Substitutions in a nanobody designed against citrate lyase subunit beta-like protein

The target is citrate lyase subunit beta-like protein from Cupriavidus basilensis.

Target sequence: MAAAAIARSYLFVPANRPERFAKANASGAHAVILDLEDAVSDKDKCRARGLLEAYLANGGSGMVRINATQTEWFEGDVRLGREQGVTGIVLPKAESAADVALVARHLRARR

Starting nanobody, numbered sequentially along the chain: QVQLQESGGGLVQAGGSLRLSCATSTHTFSTYLMAWFRQAPGKEREFVAVLRGYDGSTDYANSVKNRFTISRDNAKNTVYLQMNSLKPEDTAVYYCAASTIIQIGGNAELYSNWGQGTQVTVSS

Folding the sequences together gives this model.
Amino acid sequence: MAAAAIARSYLFVPANRPERFAKANASGAHAVILDLEDAVSDKDKCRARGLLEAYLANGGSGMVRINATQTEWFEGDVRLGREQGVTGIVLPKAESAADVALVARHLRARR
Amino acid sequence: QVQLQESGGGLVQAGGSLRLSCATSTHTFSTYLMAWFRQAPGKEREFVAVLRGYDGSTDYANSVKNRFTISRDNAKNTVYLQMNSLKPEDTAVYYCAASTIIQIGGNAELYSNWGQGTQVTVSS
Repeated sequence: MAAAAIARSYLFVPANRPERFAKANASGAHAVILDLEDAVSDKDKCRARGLLEAYLANGGSGMVRINATQTEWFEGDVRLGREQGVTGIVLPKAESAADVALVARHLRARR
Repeated sequence: QVQLQESGGGLVQAGGSLRLSCATSTHTFSTYLMAWFRQAPGKEREFVAVLRGYDGSTDYANSVKNRFTISRDNAKNTVYLQMNSLKPEDTAVYYCAASTIIQIGGNAELYSNWGQGTQVTVSS
């Protein structure tokens, strides 16, 4: 008899709300996505990245949704993949294998 | 939203082979991680194999290395798991999974889309 498929859920947390990161990770959600993209207005994206960087530097962890490759924020956002606590990256509107491979290189670059 | 459907399971004697198929509803293999997981009764779901669509790289659980091969046919939107030299310990429900989350490991929590599973039973 085939077993039923197991569904996974994600909790998106805006990266400009760092006071919520640790609680979200402790909430029992299977995966928390710290979001620099849709949940953060354009004017606030650079500040949000800085807050997320501080969280990761202090031993924080999670998945991160970065801004798309065509945006001015991509280059700064993608470097977050080098942080120890980043377990995965969501790249919105990823239509190119080359763009995905570029992001994957940052995840592989950490020591 | 990706829909996944596994097929090809069945009963096989130890030492035999099976090929599992995972049909997908989308042509975007180049950006997806496609993986196989398995779950035996009373045990945790465990990673079997991953194919990273963006560069074609693969990885395997140590328990299946050199016996199992993950592959794809982009024209058919299908991922395969070739299972050779099967052992009774390989008995499980096998699940196909997909993720657009870019990651290195085979962590099940990072896969958002799952098939319903196909039973593989290996008799001694």

All structures and outcomes here are computed predictions, and none has been measured.

Q: The first mutant combines Tyr54Gln in the binder's CDR2 with Ile104Phe, Leu110Ser and Ser112Leu in CDR3. Tyr54 covers target Ala97, Val100, Ala101 and Ala104 and hydrogen-bonds to Arg108. Ile104 meets target Leu107 and Arg108, Leu110 target Met63, and Ser112 target Tyr10. How well is this mutant predicted to bind?

A: Probably far less well than the starting design, and it finds no reliable binding position. Losing the nonpolar packing of Tyr54 and Leu110 may contribute, but no single substitution can be blamed.

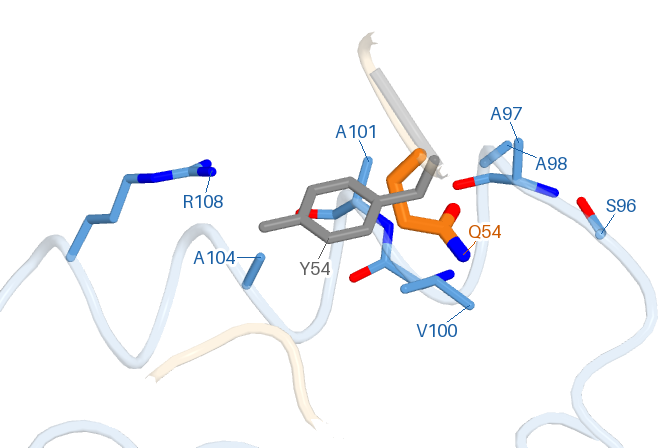
Tyr54Gln is overlaid on the earlier pose near target Val100 and Arg108, with the old side chain gray, the new one orange and target residues blue. The close-ups each come from a single predicted structure, whose polar contacts are dashed; the text follows the consensus of the predictions, so the two can differ.

Q: Gln103, in the binder's CDR3, only brushes target Thr87 and Leu107. Does Gln103Lys strengthen binding?

A: No, predicted binding gets much weaker, and the binder's placement becomes uncertain. A positive charge may be unwelcome near the target's arginine-rich end.

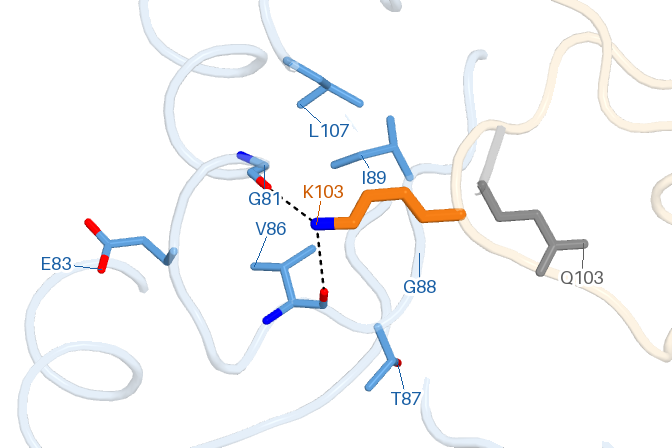
Gln103Lys is shown with target Thr87, Gly88 and Leu107.

Q: In the binder's CDR1, Thr31 rests on target Val100 and Tyr32 has no lasting contact. Tyr54 covers the target helix, while Ile102 in CDR3 pairs backbones with target Ile89 and nestles against Val100, Val103 and Ala104. Could you tell me whether combining Thr31Asn, Tyr32His, Tyr54Phe and Ile102Leu is likely to hurt the interaction?

A: Yes, it is predicted to hurt badly, leaving no clear pose. The substitutions look mild, but three alter contacts around target Val100, where the fit may be exacting.

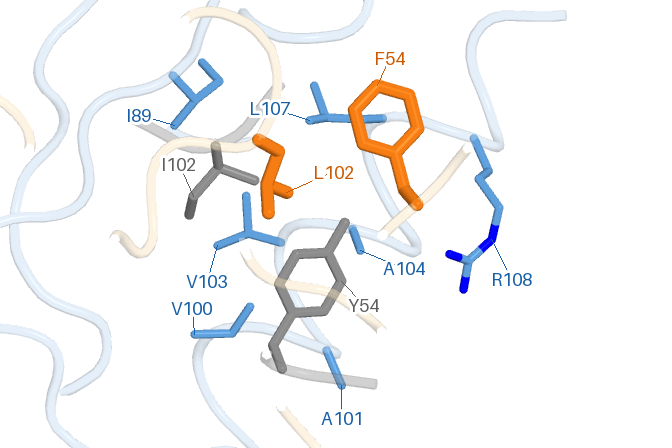
Ile102Leu and Tyr54Phe appear with target Ile89, Val100 and Ala104.

Q: The binder's Tyr111, in CDR3, grazes target Tyr10. How does Tyr111Ser change binding?

A: It severely erodes predicted binding, and no convincing complex forms. So light a contact does not explain the loss, though the ring might support the shape of CDR3.

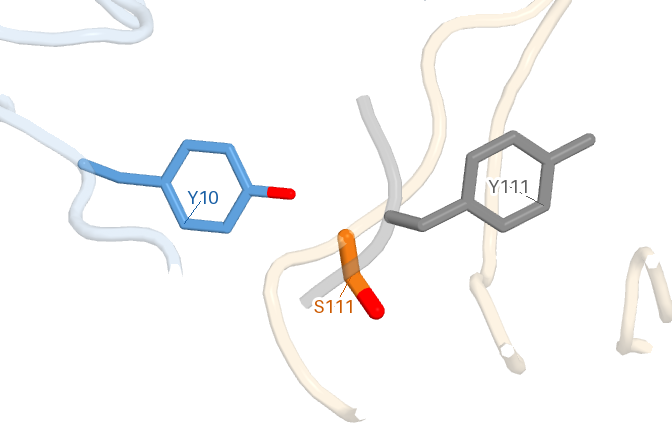
Tyr111Ser is overlaid on the earlier pose beside target Tyr10.

Q: Next along CDR3, the binder's Ser112 lies against target Tyr10. What is the expected affinity change for Ser112Glu?

A: An increase, making this the best design so far, so Glu112 is carried forward. The glutamate only skims Tyr10. Attraction to nearby target Arg8 could help, although no salt bridge appears.

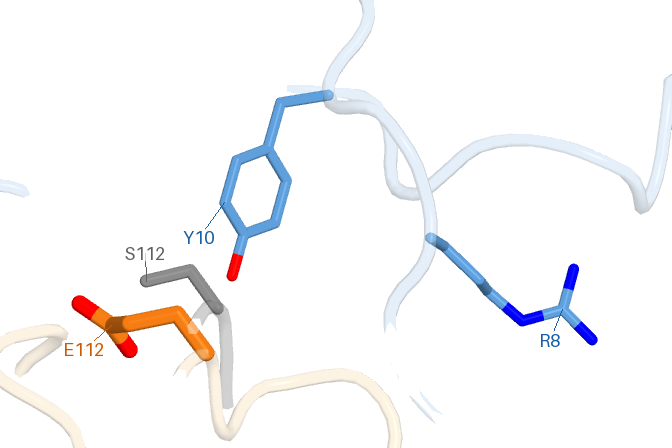
Ser112Glu is shown with target Arg8 and Tyr10.

Q: In this design, the binder's Ser57 in CDR2 hydrogen-bonds to target Arg108. Is Ser57Phe an upgrade?

A: No, it is a large predicted downgrade. Phenylalanine has no hydroxyl to make that bond and finds no lasting contact of its own, which probably accounts for the loss.

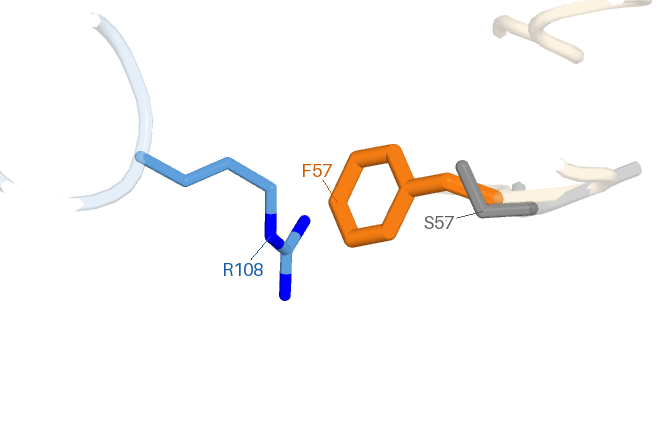
Ser57Phe appears beside target Arg108.

Q: The binder's Glu112 makes only light contact with target Tyr10. After Glu112Leu, how well is the binder predicted to bind?

A: Probably far less well than the best design so far. Leucine settles against Tyr10, but the pose shifts, taking binder Leu110 off target Thr87 and binder Arg52 away from the like-charged target Arg108. The site may prefer a polar side chain to extra hydrophobic packing.

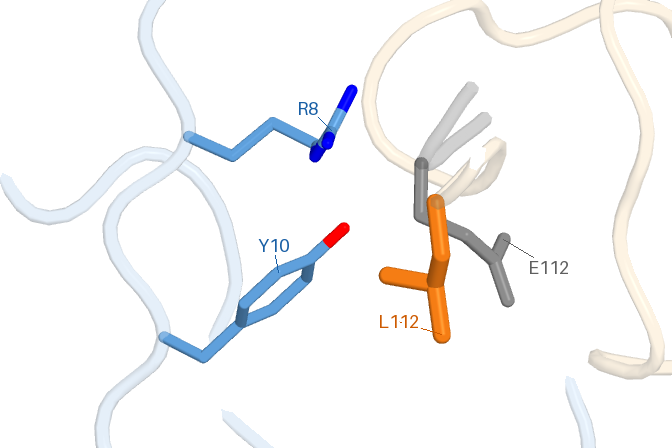
Glu112Leu is shown with target Arg8 and Tyr10.

Q: The binder's Arg52, in CDR2, sits near target Arg108. In CDR3, Ile102 bonds to the backbone of target Ile89 and tucks against Leu91, Val100, Val103 and Ala104. Binder Gln103 brushes target Thr87, Gly88 and Leu107, and binder Ala108 grazes target Ile6. Does combining Arg52Lys, Ile102Pro, Gln103Phe and Ala108Pro strengthen binding?

A: No, modelled binding gets far weaker, with no dependable pose. Proline lacks an amide hydrogen and restricts the backbone, so it could disrupt the pairing with Ile89, but the other substitutions may also matter.

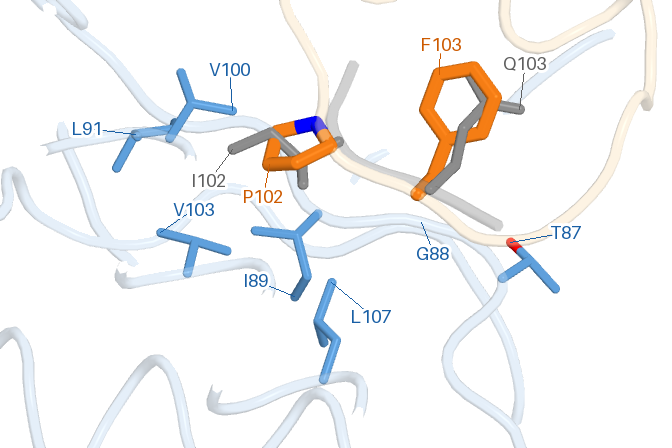
Ile102Pro and Gln103Phe appear with target Thr87, Ile89 and Leu107.

Q: The binder's Thr31 leans on target Val100. Could you let me know whether Thr31Pro is likely to hurt the interaction?

A: Yes, the predicted harm is large. Proline keeps no stable contact and the binder moves. Its Ile104 gains target Leu107, but its Ile101 leaves target Tyr10, its Leu110 leaves target Thr87, and its Arg52 draws away from target Arg108. A stiffened CDR1 may disturb how the whole binder sits.

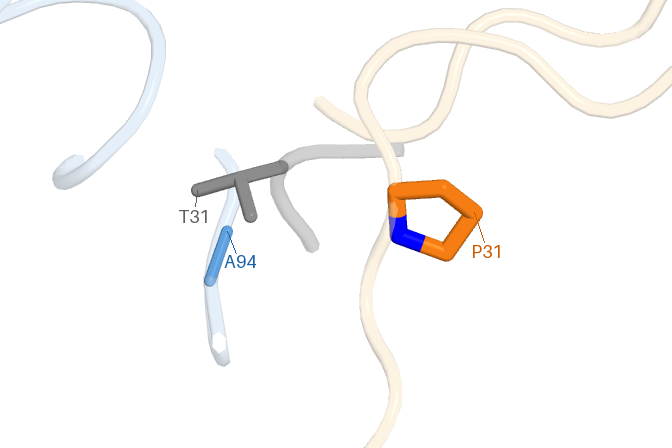
Thr31Pro is shown near target Ala94, with the old binder overlaid on the new pose.

Q: The binder's Tyr54 lies across target Ala97, Val100, Ala101 and Ala104. Briefly, how does Tyr54Phe alone change binding?

A: It sharply erodes predicted binding. Phenylalanine meets the same residues, though the pose shifts. Tyr54 shows no hydrogen bond to the target in the best design so far, so the contacts do not explain why removing its hydroxyl costs so much.

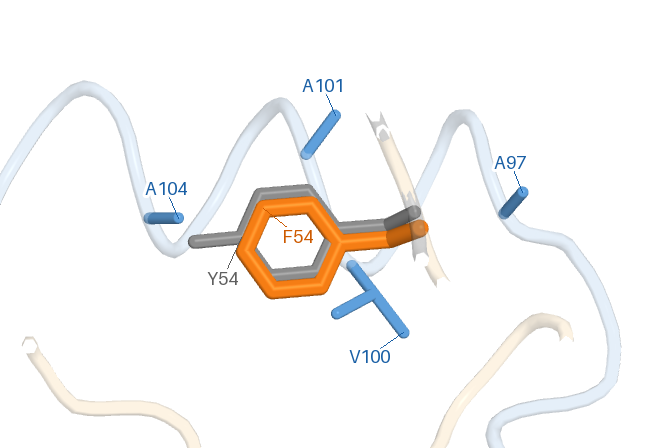
Tyr54Phe appears with target Ala97, Val100, Ala101 and Ala104.

Q: The binder's Ile102 pairs backbones with target Ile89 and fits among Leu91, Val100, Val103 and Ala104. What is the expected affinity change for Ile102Leu alone?

A: A large decrease, and the binder can no longer be placed reliably. Leucine is the same size and similarly hydrophobic, so shape is the likely issue. Isoleucine branches nearer the backbone, which suits an extended chain and may fit this hollow better.

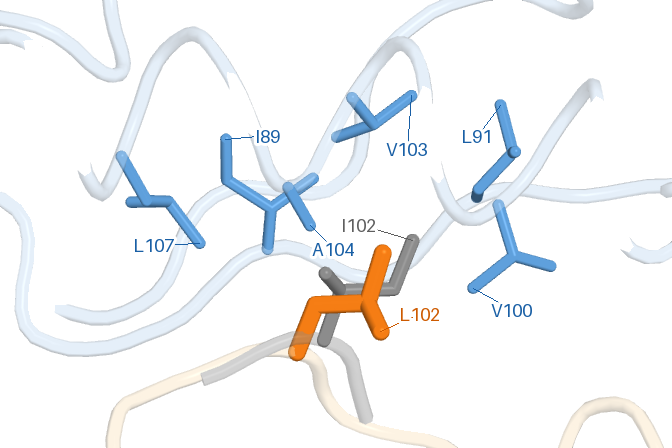
Ile102Leu is shown with target Ile89, Leu91, Val100 and Val103.

Q: Glu112Asp shortens the binder side chain that skims target Tyr10, while keeping its charge. Is it an upgrade?

A: No, it is a predicted downgrade. Aspartate sits more firmly against Tyr10, and binder Tyr111 gains a backbone hydrogen bond to target Arg8. These gains do not explain the result, though glutamate's longer reach may place the charge better.

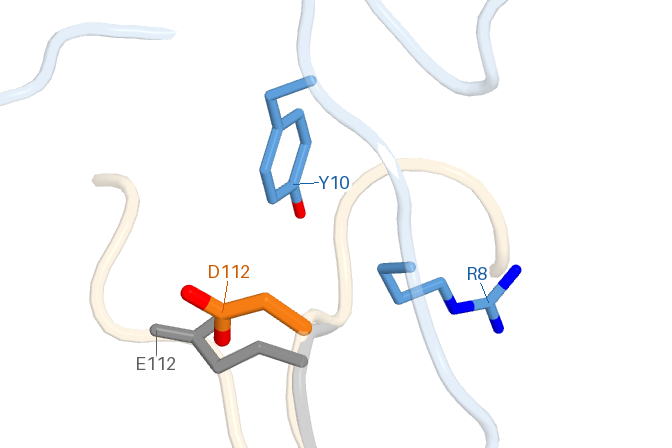
Glu112Asp appears with target Arg8 and Tyr10.

Q: Ile101, in the binder's CDR3, presses against target Tyr10, Met63 and Gly88. After Ile101Ser, how well is the binder predicted to bind?

A: Probably much less well than before, with no settled pose. A small polar serine presumably cannot cover the nonpolar patch that Tyr10 and Met63 form on the target's strands.

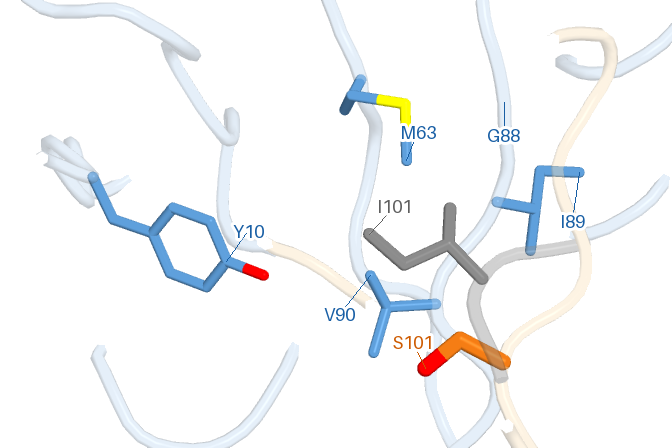
Ile101Ser is shown with target Tyr10, Met63 and Gly88.

Q: Tyr54Trp enlarges the binder's ring over target Ala97, Val100, Ala101 and Ala104. Does it strengthen binding?

A: Yes, it strengthens predicted binding, and Trp54 joins Glu112 in the best design so far. Tryptophan covers the same residues, and binder Thr31 gains contact with target Glu95. The small alanines probably leave room for a broad ring. Tryptophan also shares with tyrosine a polar group that phenylalanine lacks, which might matter.

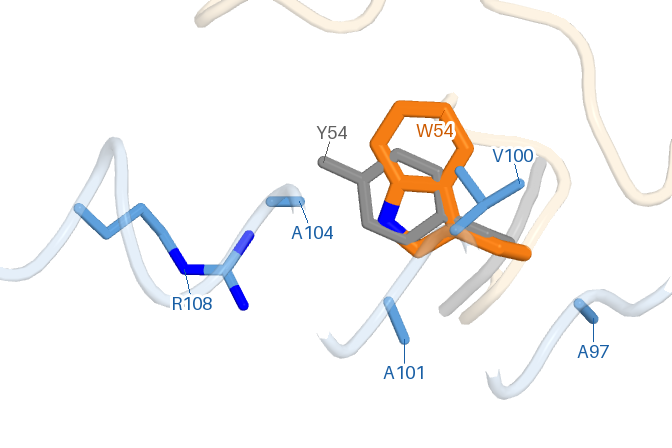
Tyr54Trp appears with target Ala97, Val100, Ala101 and Ala104.

Q: In the binder's CDR3, Ser99 and Ile104 currently hold no lasting contact, Gln103 brushes target Thr87, Gly88 and Leu107, and Glu112 grazes target Tyr10. Could you say whether Ser99Thr, Gln103Ser, Ile104Trp and Glu112Asn together are likely to hurt the interaction?

A: No, they are predicted to help, and all four are carried forward. Thr99 and Asn112 hydrogen-bond to target Tyr10, with Asn112 also lying against it and target Arg8. Ser103 bonds to the backbone of target Thr87, and Trp104 reaches target Arg110.

Elsewhere, binder Arg45 meets target Ile6, binder Ile101 adds target Val90, and binder Leu110 trades target Thr87 for a backbone hydrogen bond to Tyr10. Binder Arg52 also moves clear of the like-charged target Arg108. The new hydrogen bonds plausibly help, but the credit belongs to the set.

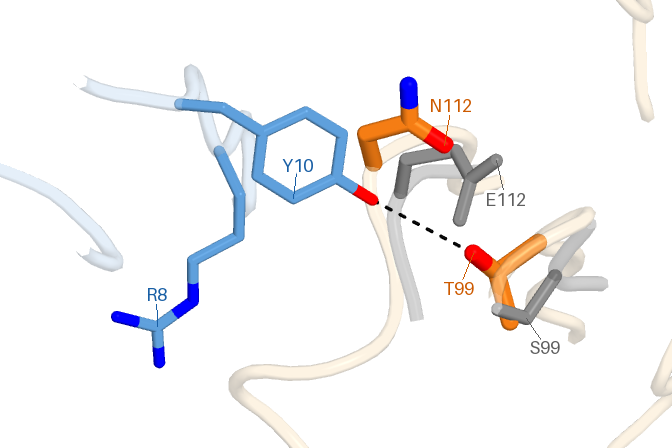
Glu112Asn and Ser99Thr are shown with target Arg8 and Tyr10.

Q: Gly105, in the binder's CDR3, has no regular partner on the target. In short, how does Gly105Leu change binding?

A: It boosts predicted binding and becomes part of the best design so far. Leucine lodges against target Thr87, Ala109 and Arg110. Target Arg111 now rests on binder Phe47, forms a salt bridge with binder Asp59 and makes a backbone hydrogen bond with binder Tyr60. The leucine may steady the target's tail where the framework and CDR2 can hold it.

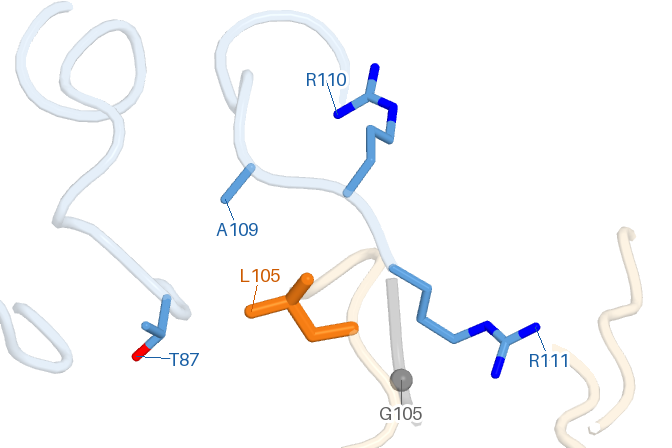
Gly105Leu appears with target Thr87, Ala109, Arg110 and Arg111.

Q: The binder's Trp104 now lies against target Ala104, Leu107 and Arg110 and hydrogen-bonds to that alanine's backbone. What is the expected affinity change for Trp104Gln?

A: A decrease. Glutamine keeps the hydrogen bond and touches target Leu107, Arg108 and Ala109, but binder Phe47, Asp59 and Tyr60 all lose target Arg111. The bulky ring seems to help position the tail.

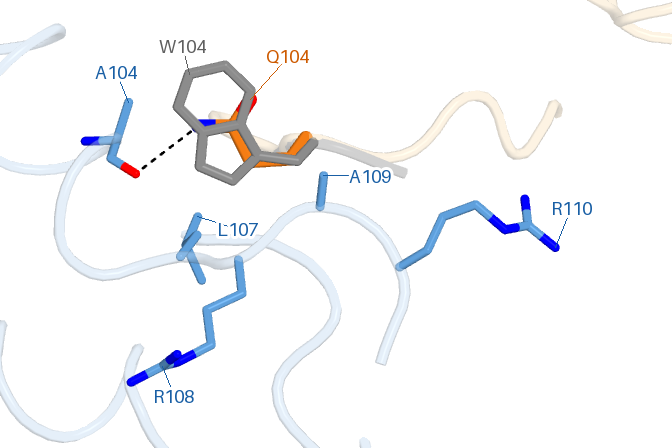
Trp104Gln is shown with target Ala104, Leu107 and Arg110.

Q: The binder's Asp59, in CDR2, sits against target Arg111 in a salt bridge. Is Asp59Gly an upgrade?

A: No, it is a steep predicted downgrade. Glycine holds no contact, the pose shifts, binder Phe47 and Tyr60 lose Arg111, and binder Trp104 loses target Arg110. The charge pair probably anchors the surrounding contacts.

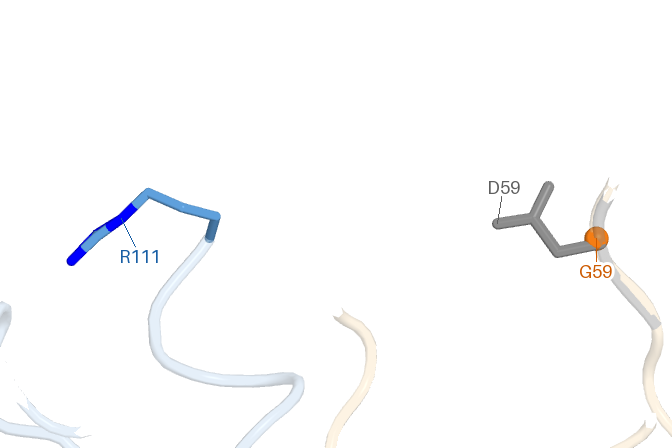
Asp59Gly appears beside target Arg111.

The best design overall carries Tyr54Trp, Ser99Thr, Gln103Ser, Ile104Trp, Gly105Leu and Ser112Asn. It is predicted to bind far better than the starting design, with a confidently modelled interface.

Final sequence: QVQLQESGGGLVQAGGSLRLSCATSTHTFSTYLMAWFRQAPGKEREFVAVLRGWDGSTDYANSVKNRFTISRDNAKNTVYLQMNSLKPEDTAVYYCAATTIISWLGNAELYNNWGQGTQVTVSS

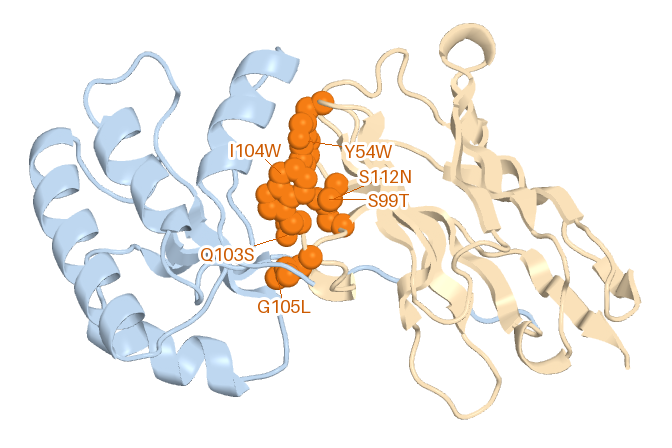
The whole final complex is shown with the target pale blue, the binder pale orange and the side chains that differ from the start as orange spheres.

Against this target, the predictions favor a hydrophobic center in the binder's CDR3, with Ile101 over target Tyr10 and Met63, and Ile102 against the helix while its backbone pairs with target Ile89. They favor tryptophan at binder position 54 on the alanine-rich helix face, and bulky Trp104 and Leu105 with acidic Asp59 to hold the target's arginine-rich tail. Around these they favor polar binder residues: Thr31, Ser57 and, as part of a combined change, Thr99, Ser103 and Asn112.

In the binder, the predictions argue against serine at 101 or 111, lysine at 103, proline at 31, phenylalanine at 57, glutamine at 104, glycine at 59 and leucine at 112. They also discourage assuming that similar side chains are interchangeable, since Ile102Leu, Tyr54Phe and Glu112Asp each lower predicted binding.